# Substitutions in a minibinder against a bacterial DUF5071 protein

The starting design is a helical, 79-residue minibinder with no reliably predicted placement on its target, a bacterial DUF5071 domain-containing protein.

Target: MRNKSIILPKDKFDLEICKNLQNLSDELFLEVTSELLTWLQDGNWPIFPEIIKLFIAKQDIAMDEISKVFNTNNVIWQYWILSELYPRLTAKNKMLINKQLEKFFNKLSLKEEKDEDDMNVIELLPFILNKKI

Starting binder: FLENLSPFGRVVYRQIEMRPRDRPEEMPERARKIMRMLERGEGSDEEIYREVRKLVAESDDPLRFRAAAFEAILERARQ

Here is the predicted structure of the unmutated complex.
């Protein structure tokens, strides 16, 4: 059961709520990490910048939840995390997830029927992981 | 035309294209320039890279054209 005083955004336009979330303690942030992470599913959402800013600031305690995104089937969510969050992770935090991302890349690359969203991630990952093209 | 782009050009095009989905009318003129160059097959990867660096330097919208992340991607591609 989370702390009742934590007020979360209800839709993609709740900017003031997201600005207030910047004041969360680490302990309170951990109670709502997974719920907040879902707001990174589309980089064009008005609240995305505030939520990404929060995850950049709290990255040291968020890596376990971030890594779980790559166990989902939501390639658009995965794209935005790779495009907007991963480059702003510290070298330490990148090292925590890099092996998982390499496995993820290989699995996605071997998928028999790939759509355009799959290809966006497949084409981005070599640049993100500093692999030679 | 996408299949005619280099791997670098395709990534640049898609990152610019995906960013303005909710607000397409707010796309910066330089972003439109870069997309036109790519669509027309104009410019080397190096020239496109320079234009993206200018776009990043001009942007104050962290959603649309993130300076550090986009520069990191492009710096890697130049190697």

All structures and binding changes here are computational predictions, not observations. Target residues are marked as such; all others belong to the binder. Each variant is made from, and compared with, the current lead, initially the starting design.

## 1. A57R

Problem: Might the A57R variant be expected to bind the target more poorly?

Solution: No; it should bind better, and it becomes the current lead. The binder now has a defined placement, but R57, in helix 3, makes no lasting target contact, so contacts do not explain the gain.

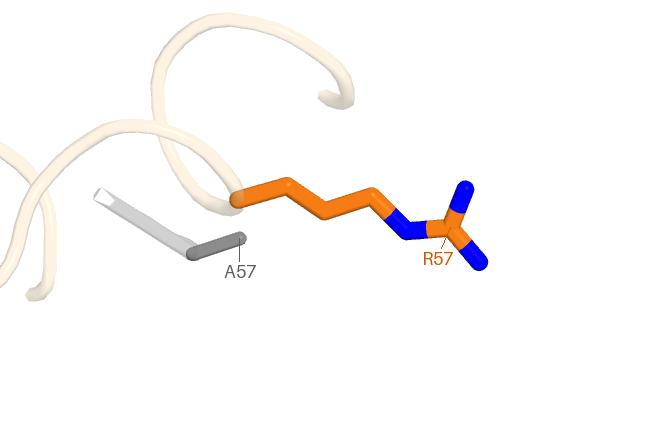
A57R, with the old side chain gray and the new orange; target residues, blue in close-ups, are too distant to appear. In every panel, a dashed line is a polar contact in that particular model; the text follows the consensus of the predictions, so the two can differ.

## 2. R10M, R14V, R76L

Problem: What happens to binding when the binder carries R10M, R14V and R76L?

Solution: It probably deteriorates sharply. In the lead's helix 1, R10 forms a salt bridge with target E123, and R14 with target E116 and E123. In helix 4, R76 lies against target F127 and K132 and hydrogen-bonds to the backbone of target L129. Hydrophobic replacements cannot supply these polar bonds, which may explain why the variant finds no clear placement.

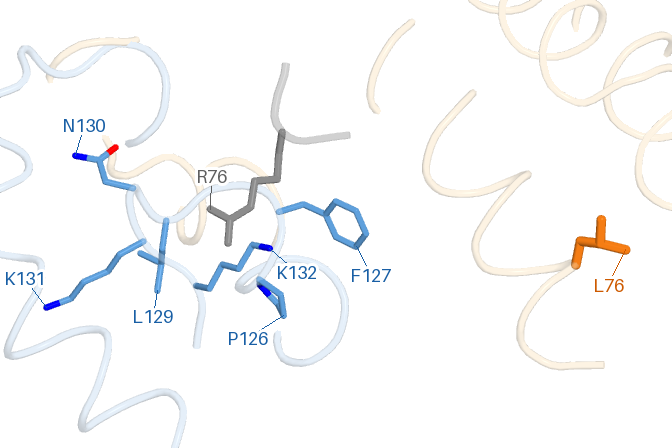
R76L overlaid on the earlier pose, near target F127, L129 and K132.

## 3. Q15G

Problem: Suppose Q15G were introduced. What would happen to binding?

Solution: It would probably weaken greatly. Q15, in helix 1, rests against target Y79 and hydrogen-bonds to target Y79 and N120. Glycine removes the amide and may loosen the helix; docking becomes uncertain.

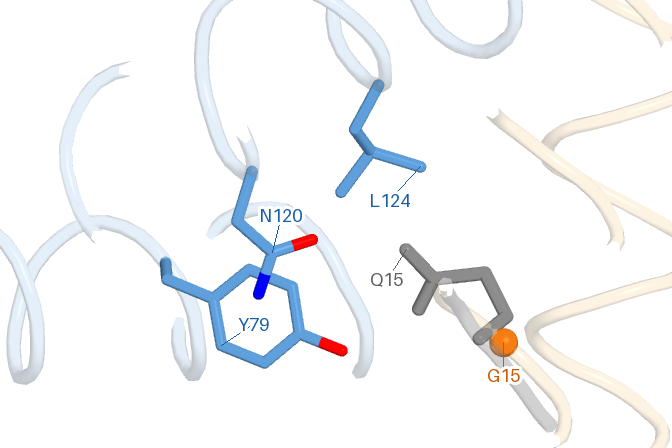
Q15G overlaid on the earlier pose, with target Y79, N120 and L124.

## 4. L63K, R76Y

Problem: Might L63K with R76Y be expected to reduce binding?

Solution: Yes, much poorer binding is expected, with no settled pose. The lead's loop residue L63 contacts target F48 and P49. Lysine brings charge to that nonpolar patch, while tyrosine may miss R76's backbone hydrogen bond. Either could be responsible.

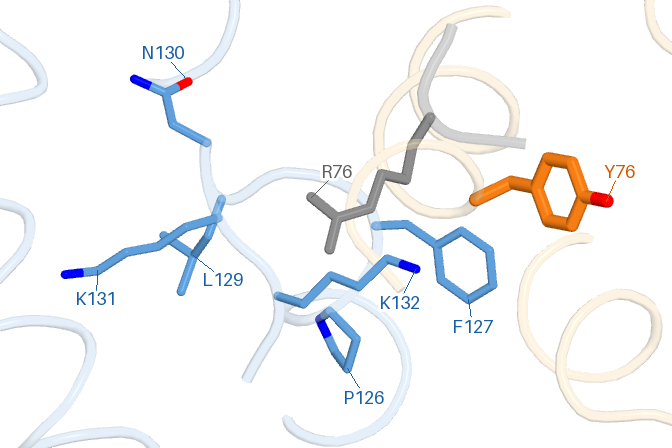
R76Y overlaid on the earlier pose, near target F127, L129 and K132.

## 5. R76Q

Problem: What happens to binding with R76Q alone?

Solution: It probably deteriorates, and the placement becomes unreliable. Glutamine can donate hydrogen bonds, but it is shorter and neutral, suggesting that arginine's reach or charge matters beside target F127 and L129.

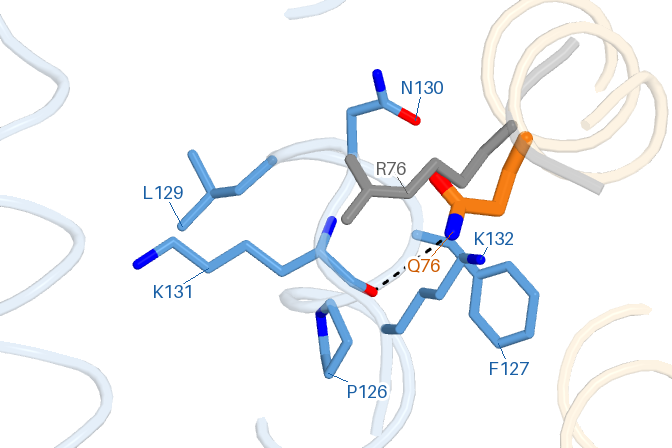
R76Q beside target P126, F127 and L129.

## 6. R66D

Problem: Suppose the binder acquired R66D. How would binding respond?

Solution: It would probably weaken. Loop residue R66 only grazes target R88 in the lead, yet reversing its charge leaves no dependable pose. That faint contact does not explain the loss.

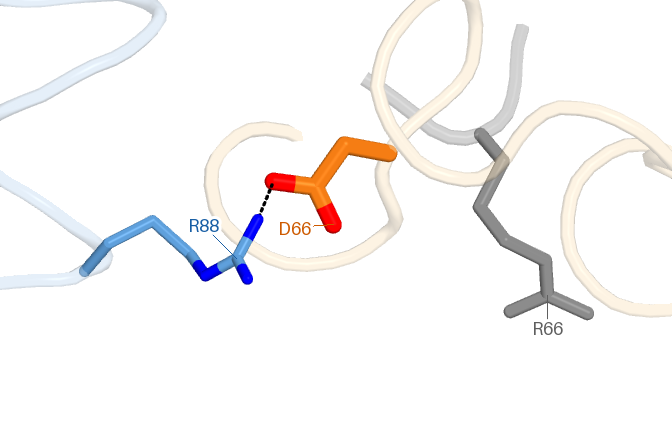
R66D beside target R88.

## 7. R10Q

Problem: Might the R10Q variant bind more poorly?

Solution: Yes, far poorer binding is expected. Neutral glutamine cannot keep R10's salt bridge with target E123, and no clear docking emerges. The charge pair appears to be an important anchor.

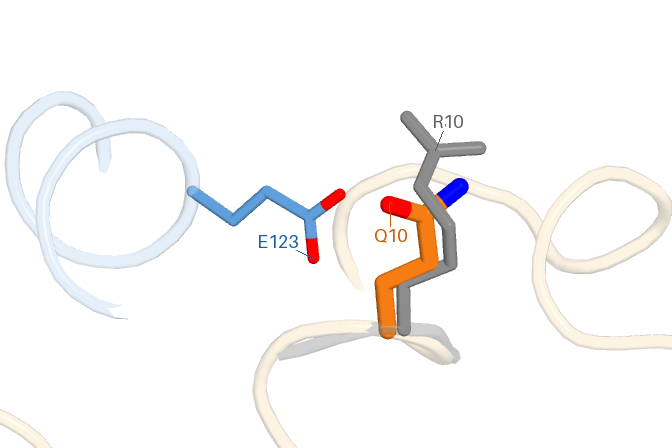
R10Q overlaid on the earlier pose, with target E123.

## 8. E71Y, A72M, R76E

Problem: What happens to binding when helix 4 carries E71Y, A72M and R76E?

Solution: It probably falls steeply, leaving the pose unresolved. Tyrosine cannot preserve E71's salt bridge with target R88, methionine adds bulk where A72 meets target P87, and glutamate cannot donate R76's hydrogen bond. Their separate costs are unknown.

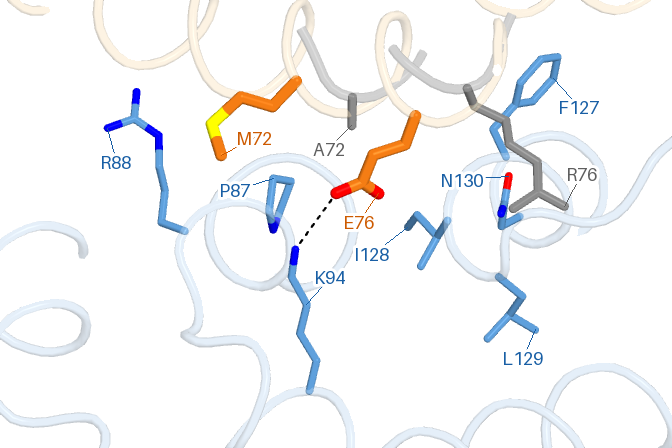
R76E and A72M with target P87, R88, F127 and L129.

## 9. M18F

Problem: Suppose M18F were introduced. What would binding do?

Solution: It would likely weaken. M18, in helix 1, nestles against target Y79 and W80. A rigid ring may fit these aromatics less well than flexible methionine, though the variant has no trustworthy pose to inspect.

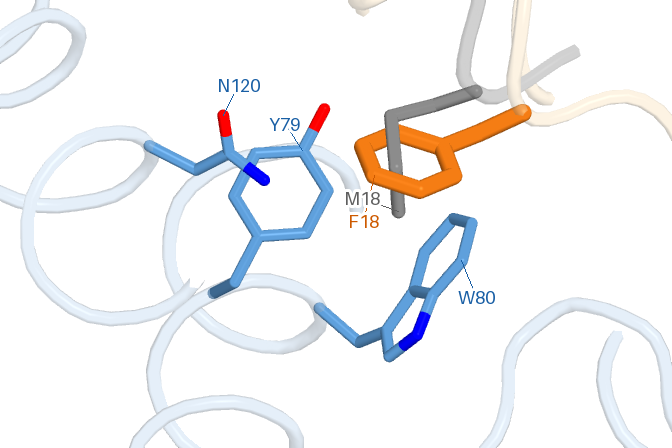
M18F with target Y79, W80 and N120.

## 10. M18F, L63M, A68Y

Problem: Should we expect poorer binding from M18F, L63M and A68Y together?

Solution: Yes, a large loss is predicted, with docking uncertain. A68, in helix 4, sits against target E84, P87 and R88, its backbone hydrogen-bonded to that glutamate. Tyrosine may crowd this site, but L63M could also deepen the loss from M18F alone.

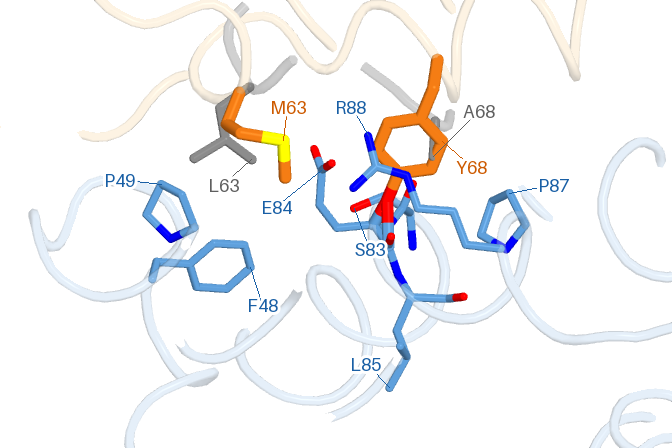
A68Y and L63M with target F48, P49, E84, P87 and R88.

## 11. R10L, E71D, R76Q

Problem: What happens to binding with R10L, E71D and R76Q?

Solution: It probably deteriorates severely, and no firm placement remains. Leucine cannot form a salt bridge with target E123, and R76Q is already unfavorable alone. Aspartate keeps E71's charge but might fall short of target R88.

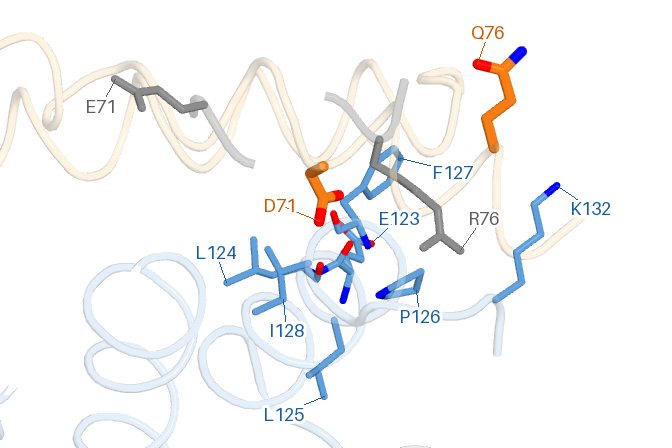
R76Q and E71D overlaid on the earlier pose, with target E123, F127 and K132.

## 12. A68T, R76Q

Problem: Suppose A68T accompanied R76Q. What would happen to binding?

Solution: It would probably weaken greatly, without a defined pose. The loss exceeds that of R76Q alone, suggesting that branched threonine fits poorly where A68 approaches target E84, or destabilizes the helix.

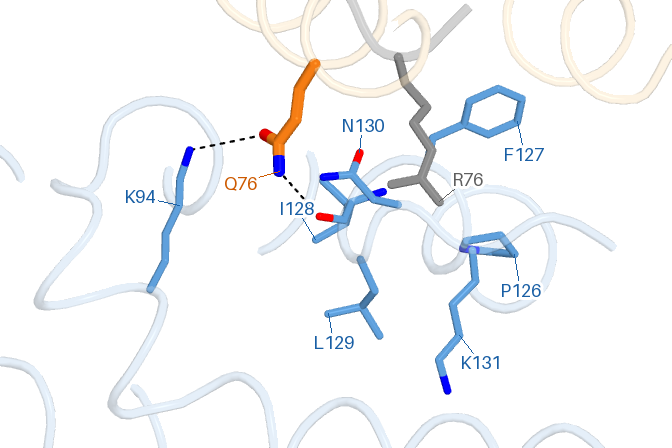
R76Q near target F127, I128 and L129.

## 13. F8L, R50E, S59A

Problem: Might F8L, R50E and S59A be expected to impair binding?

Solution: No; this variant should bind better, and it becomes the current lead, retaining A57R. L8, in helix 1, contacts target F127 as F8 does. Positions 50 (helix 3) and 59 (a loop) make no persistent target contact before or after. Elsewhere, R66 settles against target W80 and E84, while salt bridges from R14 to target E123 and R19 to target E84 disappear. These mixed changes identify no single cause.

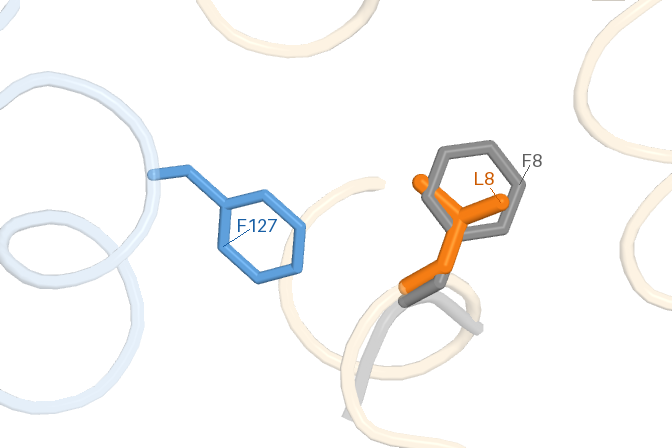
F8L beside target F127.

## 14. P20F, R64G

Problem: What happens to binding when the binder carries P20F and R64G?

Solution: It probably improves greatly, making this the current lead. Position 20, in helix 1, loses a glancing contact with target N44, while loop position 64 begins to brush target P49. M18's backbone gains a hydrogen bond to target N44; R19 gains one to target Y79 and recovers its salt bridge with target E84. Q15 loses a hydrogen bond to target S83. Removing proline and adding glycine may let neighbors settle better, but neither substitution is tested alone.

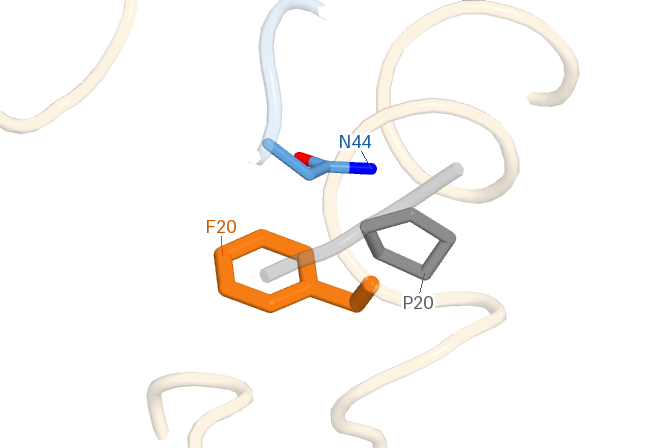
P20F with target N44.

## 15. L8I, R10Y

Problem: Suppose L8I and R10Y were introduced. How would binding change?

Solution: It would probably weaken sharply. I8 meets target F127 more fully than L8, and Y10 touches target E123 and hydrogen-bonds to target N120. However, R10's salt bridge disappears, and R14, Q15 and M18 lose some packing. The missing charge is a plausible cause, as with R10Q, though L8I may contribute.

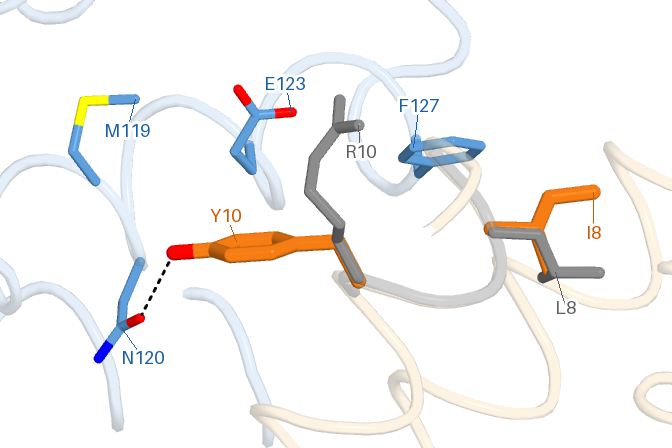
R10Y and L8I with target M119, N120, E123 and F127.

## 16. L8I, R23E

Problem: Might the variant with L8I and R23E bind more poorly?

Solution: Yes, much poorer binding is expected. I8 again meets target F127, while loop position 23 loses its light touch on target N44. Despite gains elsewhere, Q15's packing and R19's hydrogen bond with target Y79 vanish, as does L63's contact with target R88. Both L8I variants lose that Q15 packing, so isoleucine may shift helix 1, but its effect is never isolated.

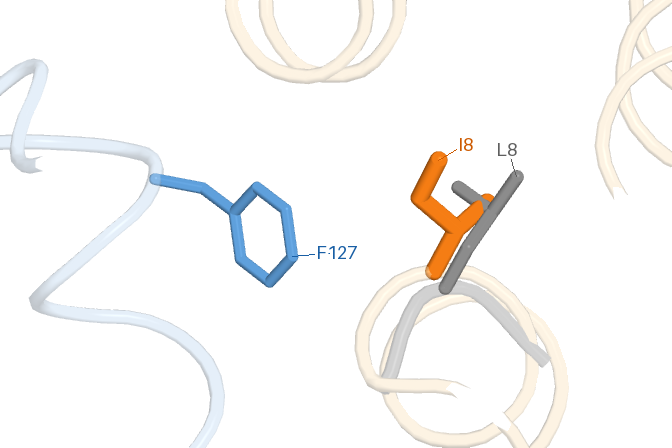
L8I beside target F127.

## 17. R23G, E71Q, A72L

Problem: What happens to binding with R23G, E71Q and A72L?

Solution: It probably deteriorates greatly, with no reliable placement. Glutamine forfeits E71's salt bridge with target R88, leucine may crowd A72's site against target P87 and I128, and glycine may loosen the loop. Any could contribute.

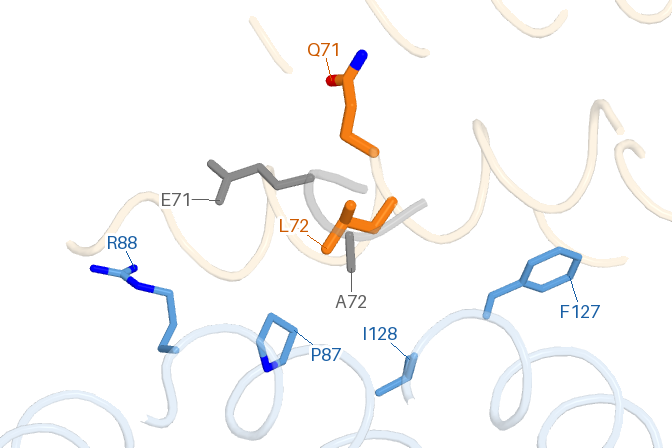
A72L and E71Q with target P87, R88, F127 and I128.

## What the predictions favor

The best design is variant 14, carrying F8L, P20F, R50E, A57R, S59A and R64G. It has a confidently modelled interface and is predicted to bind far better than the start.

Final binder: FLENLSPLGRVVYRQIEMRFRDRPEEMPERARKIMRMLERGEGSDEEIYEEVRKLVREADDPLGFRAAAFEAILERARQ

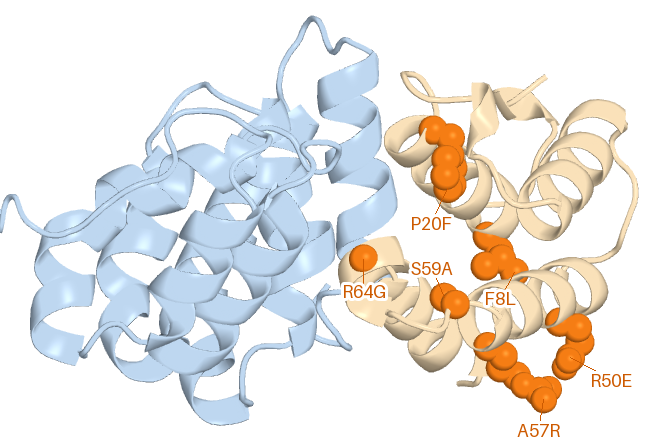
The final complex, with the target pale blue, the binder pale orange and side chains differing from the start as orange spheres.

On helix 1, the predictions favor arginines facing acidic residues: R10 and R14 at target E123, R14 also at target E116, and R19 at target E84. They also favor Q15's amide at target Y79 and flexible M18 against target Y79 and W80. Nonpolar P7 and V11, joined by I73 of helix 4, cover target F127.

On helix 4, small side chains appear suitable: the backbones of A67, A68 and A69 hydrogen-bond to target E84, and A72 fits against target P87 and I128. Acidic E71 pairs with target R88. Long hydrogen-bond donors reach the target backbone, R76 at target P126 and L129, and loop residue R66 at target G43 and W45.

The predictions disfavor removing these charges or Q15's amide and putting phenylalanine at 18. Less certainly, they disfavor enlarging A68 or A72 and placing isoleucine at 8. The predicted gains come from variants that keep the central side chains and change residues at the edge of the interface or outside it.